Designing a minibinder for a Pseudomonadota transcriptional repressor

A tyrosine projected from a helix of our target, a transcriptional repressor from Pseudomonadota, offering an aromatic ring for packing and a hydroxyl for hydrogen bonding. Nothing here was made or assayed, so every structure and binding effect is a prediction.

The target sequence was: MQLTANQQRVLDTLERAGGPLSAYALLDRLREQGFSAPTQVYRALERLAGQGLVHRLETLNAYVTCTHPNECRHGMTAFAICDNCGHIDEFVDIDLGRCLGHWMKNNAFSMRDSTIELRGRCANCASQPQAAAS

The starting binder, 90 residues long, was: SSKAEQEAEIKARLSEGPPMSPAERLRNFKILLERAKRLRSLDALFYGMENFMPSSLRSMALRMIAEALREQDAEGGDDEEEEEEEEEEQ

Backbone model:
């Protein structure tokens, strides 16, 4: 339950960013706090992910904080990534989890972890008319 | 050879070599991981993995790196001491 100083620094930096950061982007922001190598950042990220406090996004090769820390341990968390503005919505859907659970049971698949990533446009961007020209 | 030369070789072996199947790439990565452990630094391996490994294999490679980092932490237990022991007071 207790975070190390490095883990807290990484978590705080991700929270302040308000968006996804790679291990290298985190390193750049953390150099003044004693970080000198990307594996120091990755070590912290791995522990934070194991505690459900951050998620790695495969398509972005980047990390975000968990917005629902009490629910992020379900293994069926999904992310909707806006290709226009970069907004990311994290959500958990019971029906999605049930559907995938059925497949895993029928195939004797023992899931360790999962990430579901949707790419598209958020409601705000989809409601805006496309610029005619530039 | 120097540590820097060995780190450069790790990166080179991940970026350029004979064509390899996914299984051969992972076996090669495991060999390079053991070299990186002897150097007591996984930074060159991490760089090579991030820049040269196929994305389809990246999650498995990251799991191997994570395990190696946990092993280092269990042996030394001093990752916090990298934070600036020279500024510690009495």
């Amino acid at each position: 339950m207790q975070l190390t100083a490095n883990q807290q620094r990484v978590l705080d930096t991700l929270e302040r960013a308000g968006g996804p950061l790679s291990a290298y982007a985190l390193l750049d922001r953390l150099r003044e706090q004693g970080f000198s190598a990307p594996t120091q950042v990755y070590r912290a990220l791995e522990r934070l992910a194991g505690q459900g406090l951050v998620h790695r996004l495969e398509t972005l090769n980047a990390y975000v904080t968990c917005t629902h820390p009490n629910e992020c341990r379900h293994g069926m968390t999904a992310f909707a990534i806006c290709d226009n503005c970069g907004h990311i919505d994290e959500f958990v859907d019971i029906d999605l989890g049930r559907c995938l659970g059925h497949w895993m049971k029928n195939n004797a698949f023992s899931m360790r972890d999962s990430t579901i990533e949707l790419r598209g446009r958020c409601a705000n961007c989809a409601s805006q008319p496309q610029a005619a020209a530039s | 050879s120097s540590k820097a030369e060995q780190e450069a070789e790790i990166k080179a072996r991940l970026s350029e070599g004979p064509p390899m199947s996914p299984a051969e790439r992972l076996r090669n990565f495991k060999i390079l991981l053991e070299r990186a452990k002897r150097l007591r630094s996984l930074d060159a391996l991490f760089y090579g993995m991030e820049n040269f490994m196929p994305s389809s294999l990246r999650s498995m490679a990251l799991r191997m790196i994570a395990e190696a980092l946990r092993e280092q932490d269990a042996e030394g237990g001093d990752d916090e001491e990298e934070e600036e022991e020279e500024e510690e007071e009495q």

That tyrosine was the target's Tyr42. Around it lay the binder's Phe46, from helix 3, and Leu62, Ile65, Ala66 and Leu69, from helix 4, bordered by polar contacts. Each trial made replacements in the best binder so far, which we will call the baseline.

Trial 1, p.Asp43Trp/p.Leu62Gln, gave a large predicted loss in affinity. Binder Asp43, in helix 3, had hydrogen-bonded to target Thr39, while Leu62 had rested against target Tyr42 and Arg56. The variant could not be placed reliably. A bulky ring may have crowded the first site, or a polar amide may have suited the second poorly.

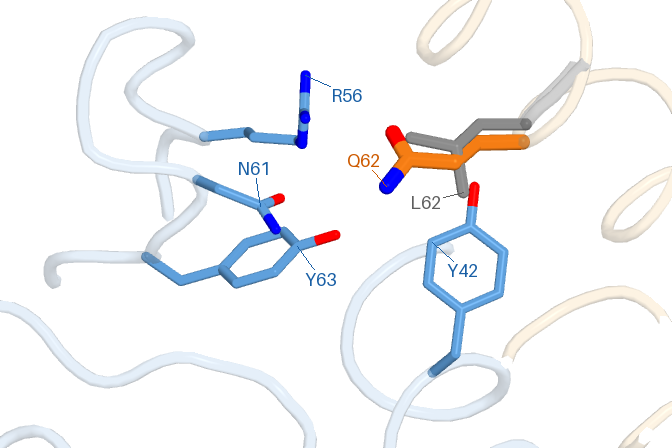
The p.Leu62Gln replacement is overlaid on the baseline pose, with the old side chain gray, the new one orange, and target Tyr42, Arg56, Asn61 and Tyr63 blue. Dashes in these pictures mark polar contacts in a single prediction; some don't hold up in repeat predictions, and the text doesn't count them.

With p.Ser59Glu/p.Glu83His in trial 2, predicted binding was much weaker. Binder Ser59, in helix 4, had hydrogen-bonded to target Glu58, whereas Glu83, in the binder's helix 5, had no lasting partner. No dependable pose emerged, but setting one glutamate beside another plausibly caused repulsion.

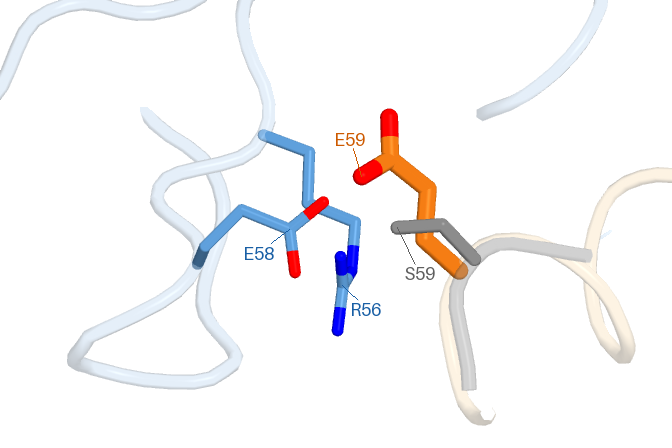
Here p.Ser59Glu is superimposed on the baseline pose beside target Arg56 and Glu58.

Trial 3, p.Glu50Gln/p.Asp73Glu, was expected to reduce affinity sharply. Binder Glu50, in helix 3, had touched target Tyr24 and hydrogen-bonded to Asn61. Binder Asp73, in helix 4, had formed a salt bridge with target Arg43. The new arrangement was uncertain, and either the lost charge or the added length could have mattered.

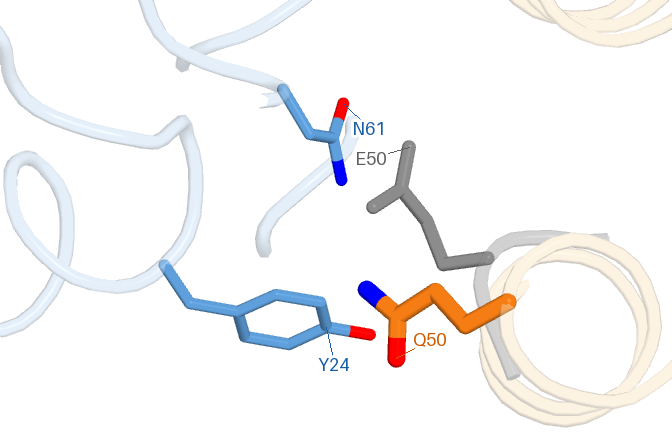
Target Tyr24 and Asn61 accompany p.Glu50Gln, overlaid on the baseline pose.

In trial 4, p.Ile65Val/p.Glu83Tyr, predicted affinity decreased. The shorter valine no longer reached target Tyr42, a possible cause, and the new tyrosine found no steady partner. The binder also shifted, its Phe46 leaving target Ala23 and Tyr24, and its Leu62 losing a backbone hydrogen bond to target Tyr42. Meanwhile binder Asp43 gained contact with target Pro38 and the Thr39 backbone, and binder Tyr47 made a backbone hydrogen bond to target Tyr24.

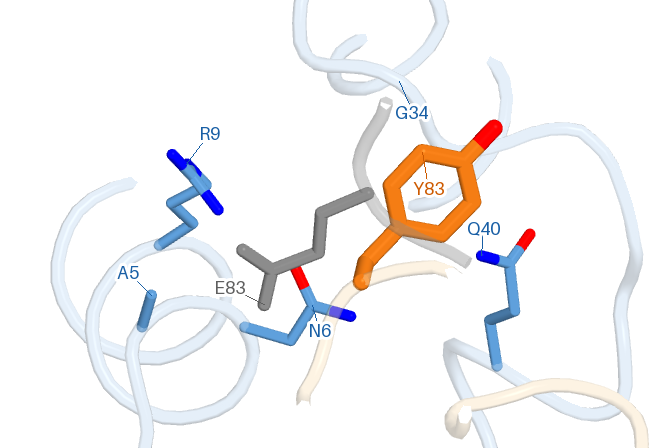
The p.Glu83Tyr replacement appears with target Ala5, Asn6, Arg9, Gly34 and Gln40.

The trial 5 variant, p.Leu62Val/p.Glu82Gln, was expected to be a weaker binder. Its pose was unresolved, but valine may have lacked leucine's reach toward target Tyr42 and Arg56. Binder Glu82, in helix 5, had only grazed target Arg43.

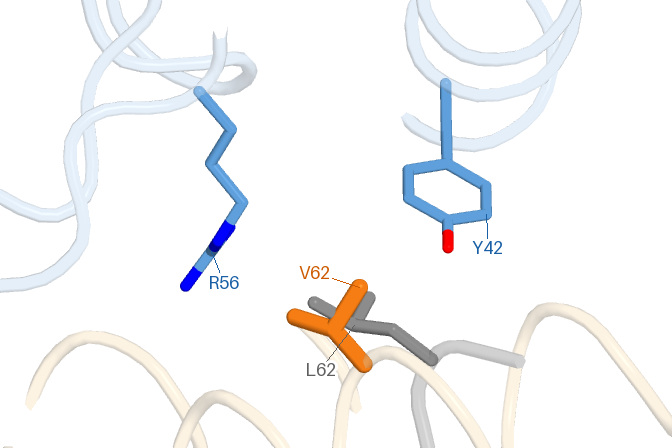
This view shows p.Leu62Val with target Tyr42 and Arg56.

Trial 6, p.Asp43Gly/p.Ser59Asp, brought a large predicted loss, with no trustworthy pose. Glycine removed the side chain that had bonded to target Thr39 and may have loosened the helix. Aspartate, like glutamate earlier, would have put negative charge near target Glu58.

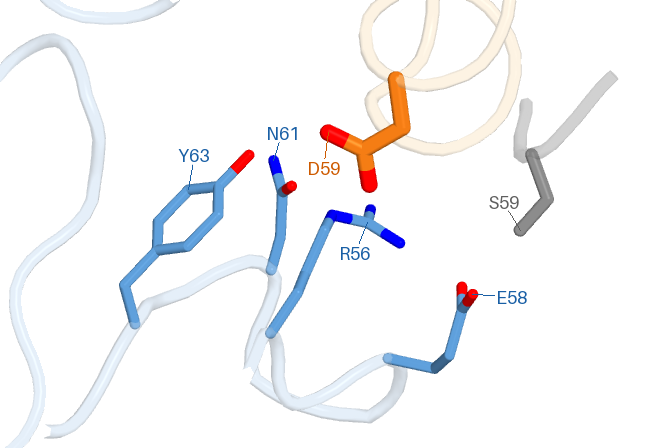
Overlaid on the baseline pose, p.Ser59Asp appears with target Arg56, Glu58, Asn61 and Tyr63.

Trial 7, p.Ala66Met/p.Glu86Gln, was expected to enhance affinity greatly. Methionine lay against target Tyr42 and Glu46 as alanine had, but its longer, flexible side chain probably filled the space better. Binder position 86, in helix 5, had no regular contact before or after. The binder shifted, its Asp43, Phe46 and Tyr47 changing contacts as in trial 4, and its Arg58 moved away from the like-charged target Arg56. Neither replacement was tried alone, and both entered the baseline.

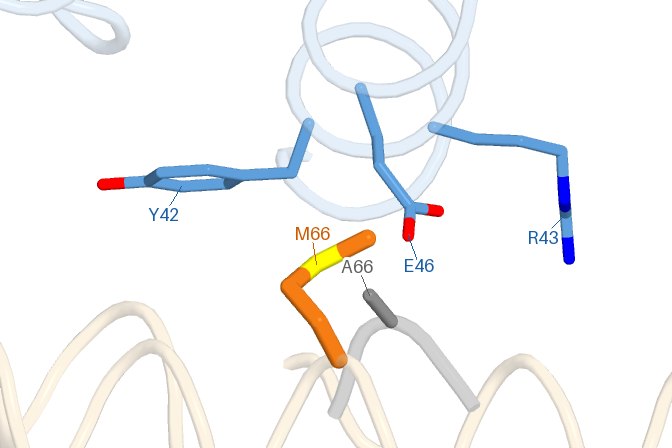
The p.Ala66Met replacement is drawn with target Tyr42, Arg43 and Glu46.

Predicted affinity increased with p.Lys11Ile/p.Glu67Gln in trial 8. Neither position, in helices 1 and 4 respectively, steadily touched the target before or after. Binder Glu50 gained packing against target Tyr42, but the contacts offered no clear explanation. Both replacements were kept.

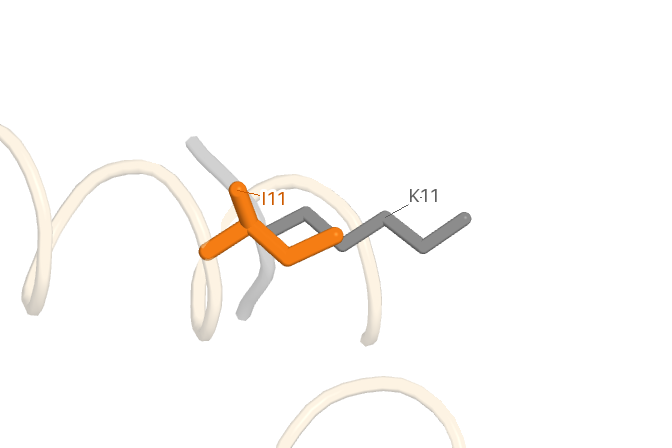
Here p.Lys11Ile is shown with no target residue near enough to draw.

For trial 9, p.Glu50Leu/p.Arg70Lys, predicted binding was far weaker, and the complex could not be modelled reliably. Leucine could not supply the hydrogen bonds that binder Glu50 had made to target Tyr42 and Asn61. In helix 4, lysine kept the charge of Arg70 but perhaps not the geometry of its salt bridge to target Glu46.

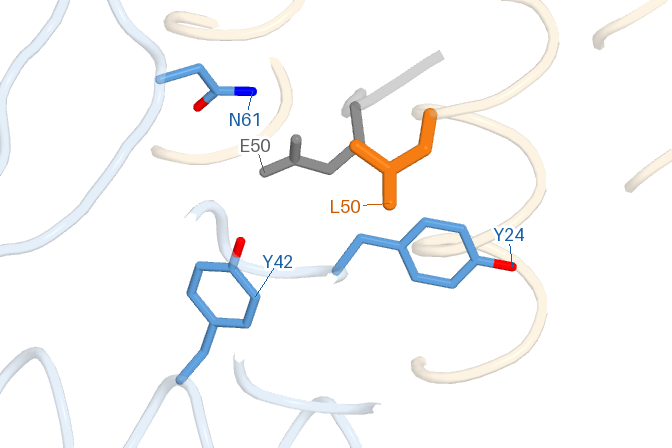
The p.Glu50Leu replacement is laid onto the baseline pose beside target Tyr24, Tyr42 and Asn61.

Trial 10, p.Asp43Ser/p.Gln86Ser, produced a large predicted loss. Binder Asp43 had sat against target Pro38 and hydrogen-bonded to Thr39, including its backbone. In a shifted pose, serine merely brushed those residues and target Tyr24, while binder position 86 stayed unengaged. A carboxylate probably suited this spot because backbone amides near the start of a helix welcome negative charge.

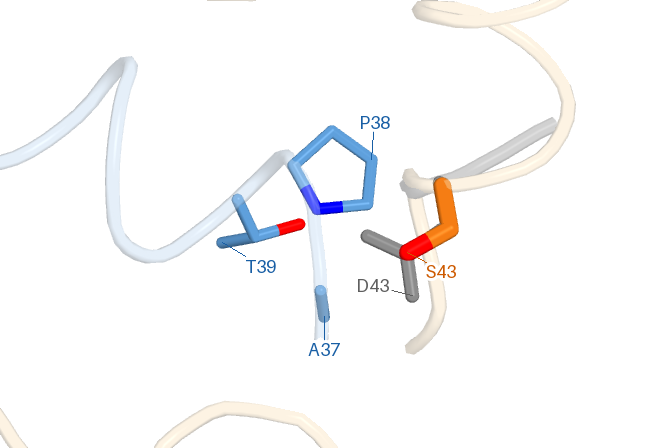
Target Ala37, Pro38 and Thr39 are drawn with p.Asp43Ser.

With p.Phe46Tyr/p.Arg63Ala/p.Glu83Ile in trial 11, predicted affinity decreased steeply. Binder Phe46 had nestled among target Pro38, Thr39 and Tyr42, where an added hydroxyl may not have fitted. Binder Arg63, in helix 4, and Glu83 had only skimmed target Asp113 and Arg43, respectively. Without a reliable pose, the cause stayed open.

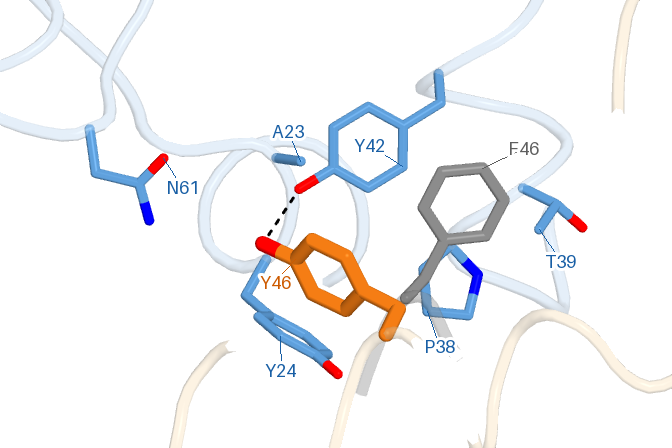
Here p.Phe46Tyr is overlaid on the baseline pose among target residues including Pro38, Thr39 and Tyr42.

Trial 12, p.Asp73Tyr/p.Asp79Glu/p.Glu82Trp, was expected to reduce affinity greatly. The new tyrosine touched and hydrogen-bonded to target Arg43, but aspartate's salt bridge was gone, suggesting that charge mattered there. Binder positions 79, in a loop, and 82 remained without stable partners, and binder Glu50 lost its packing against target Tyr42.

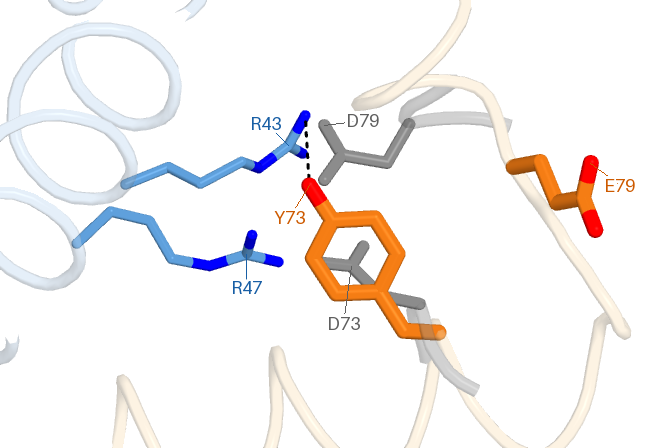
The p.Asp73Tyr/p.Asp79Glu replacements appear with target Arg43 and Arg47.

In trial 13, p.Met60Arg/p.Asp79Thr/p.Glu83Ile, predicted binding was stronger. Isoleucine settled against target Arg43, which glutamate had hardly reached, perhaps using the arginine's hydrocarbon stem. Binder positions 60, in helix 4, and 79 made no lasting contact in either form. In helix 5, binder Glu80 gained a salt bridge to target Arg47, and binder Glu84 met target Thr4. Closer engagement of this helix may explain the gain, although the same isoleucine had not rescued trial 11. All three replacements joined the baseline.

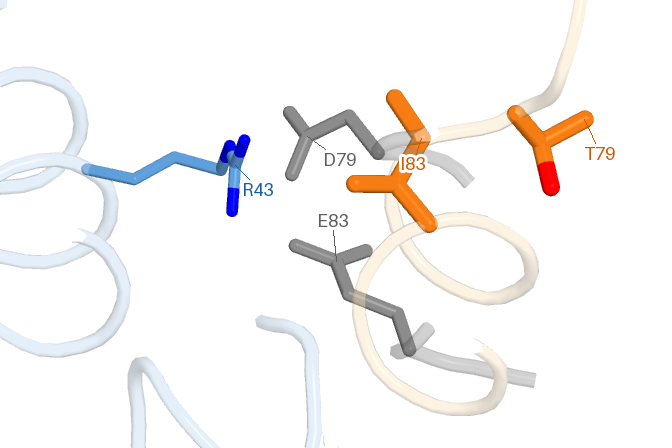
The p.Asp79Thr/p.Glu83Ile replacements are shown with target Arg43, the previous binder laid onto the new pose.

Trial 15's predecessor, trial 14, made p.Arg13Gln/p.Met49Asp/p.Glu50Asp and gave a large predicted loss, with no convincing pose. Binder Arg13, in helix 1, had lacked a steady target partner. In helix 3, Met49 had leaned on target Tyr42, where a charge was probably unwelcome, and shortening binder Glu50 may have broken its hydrogen bonds to target Tyr42 and Asn61.

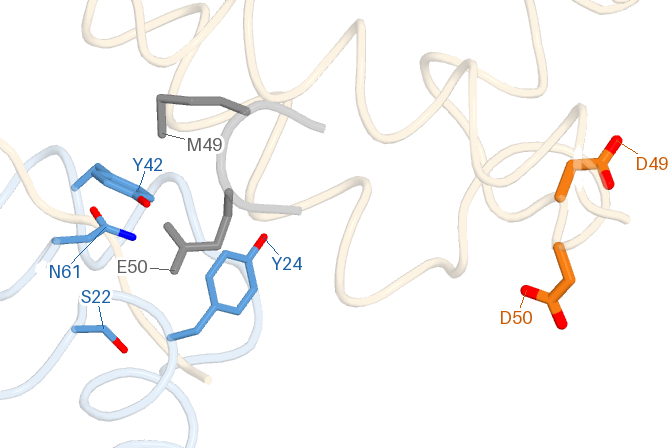
Superimposed on the baseline pose, p.Met49Asp/p.Glu50Asp appears with target Ser22, Tyr24, Tyr42 and Asn61.

Trial 15, p.Glu81Asn/p.Ile83Leu, left predicted affinity essentially unchanged. Leucine lay against target Arg43 as isoleucine had, suggesting that either could serve. Also in helix 5, asparagine kept little of glutamate's contact with target Thr4, while binder Glu80 gained a hydrogen bond to target Gln7. The baseline stood.

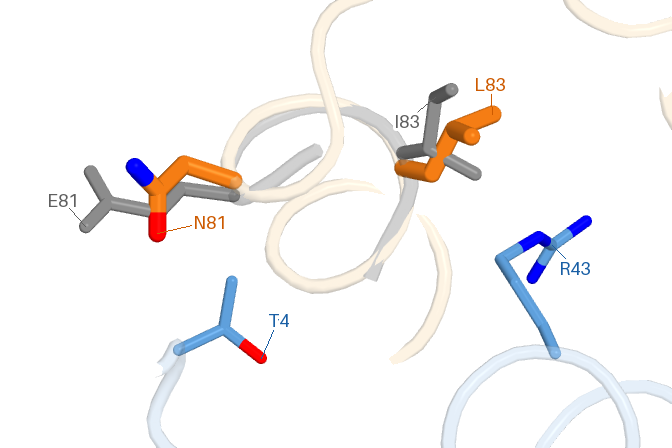
Target Thr4 and Arg43 accompany p.Glu81Asn/p.Ile83Leu.

The trial 16 variant, p.Glu50Met/p.Arg58Asp, was expected to be a much weaker binder. Its placement was uncertain, but methionine presumably gave up glutamate's hydrogen bonds to target Tyr42 and Asn61. Binder Arg58, in helix 4, had also rested against that asparagine, and aspartate both shortened the side chain and reversed its charge.

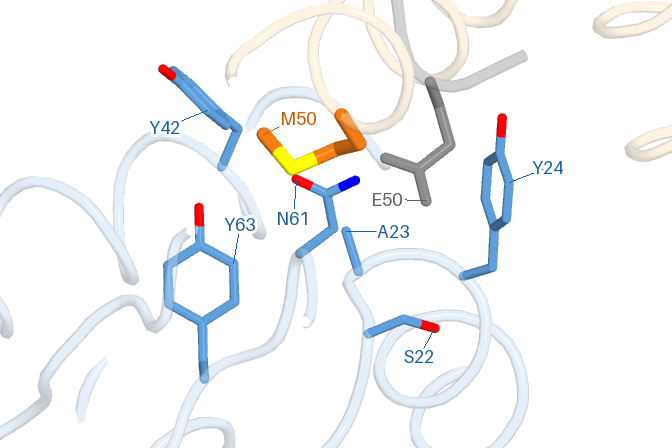
The p.Glu50Met replacement is overlaid on the baseline pose near target residues including Tyr24, Tyr42 and Asn61.

The best design was therefore that of trial 13, carrying p.Lys11Ile/p.Met60Arg/p.Ala66Met/p.Glu67Gln/p.Asp79Thr/p.Glu83Ile/p.Glu86Gln. Its modelled interface was well defined, and its predicted binding was far stronger than at the start.

Its sequence was: SSKAEQEAEIIARLSEGPPMSPAERLRNFKILLERAKRLRSLDALFYGMENFMPSSLRSRALRMIMQALREQDAEGGDTEEEIEEQEEEQ

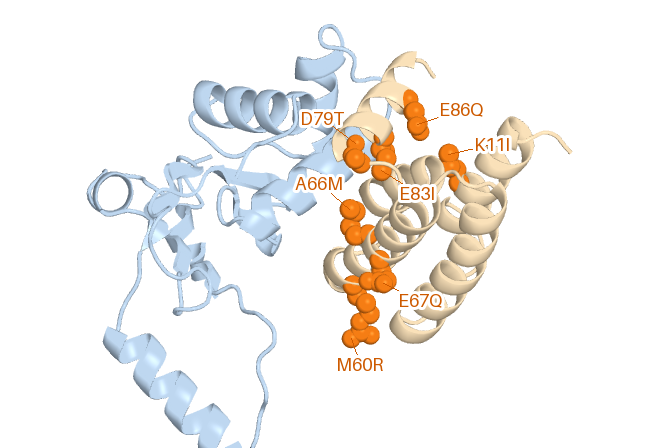
The whole final complex is shown with the target pale blue, the binder pale orange, and side chains that differ from the start as orange spheres.

So what did this target want? The predictions favored nonpolar side chains around its Tyr42, supplied by binder Phe46, Met49, Leu62 and Met66, with binder Leu69 and an isoleucine or leucine at 83 against target Arg43. Around that core they favored matched polar partners: binder Asp43 for target Thr39, Glu50 for target Tyr42 and Asn61, Ser59 for target Arg56 and Glu58, Arg70 for target Glu46, and Asp73 for target Arg43. In helix 5, binder Glu80, Glu87 and Glu88 paired with target Arg47, Arg43 and Arg9, respectively.

The predictions argued against replacing the binder's acids at 43, 50 or 73, putting an acid at 49 or 59, shortening 62 or 65, or adding polarity at 46 or 62. Because replacements always came in combination, each of these preferences remained an inference.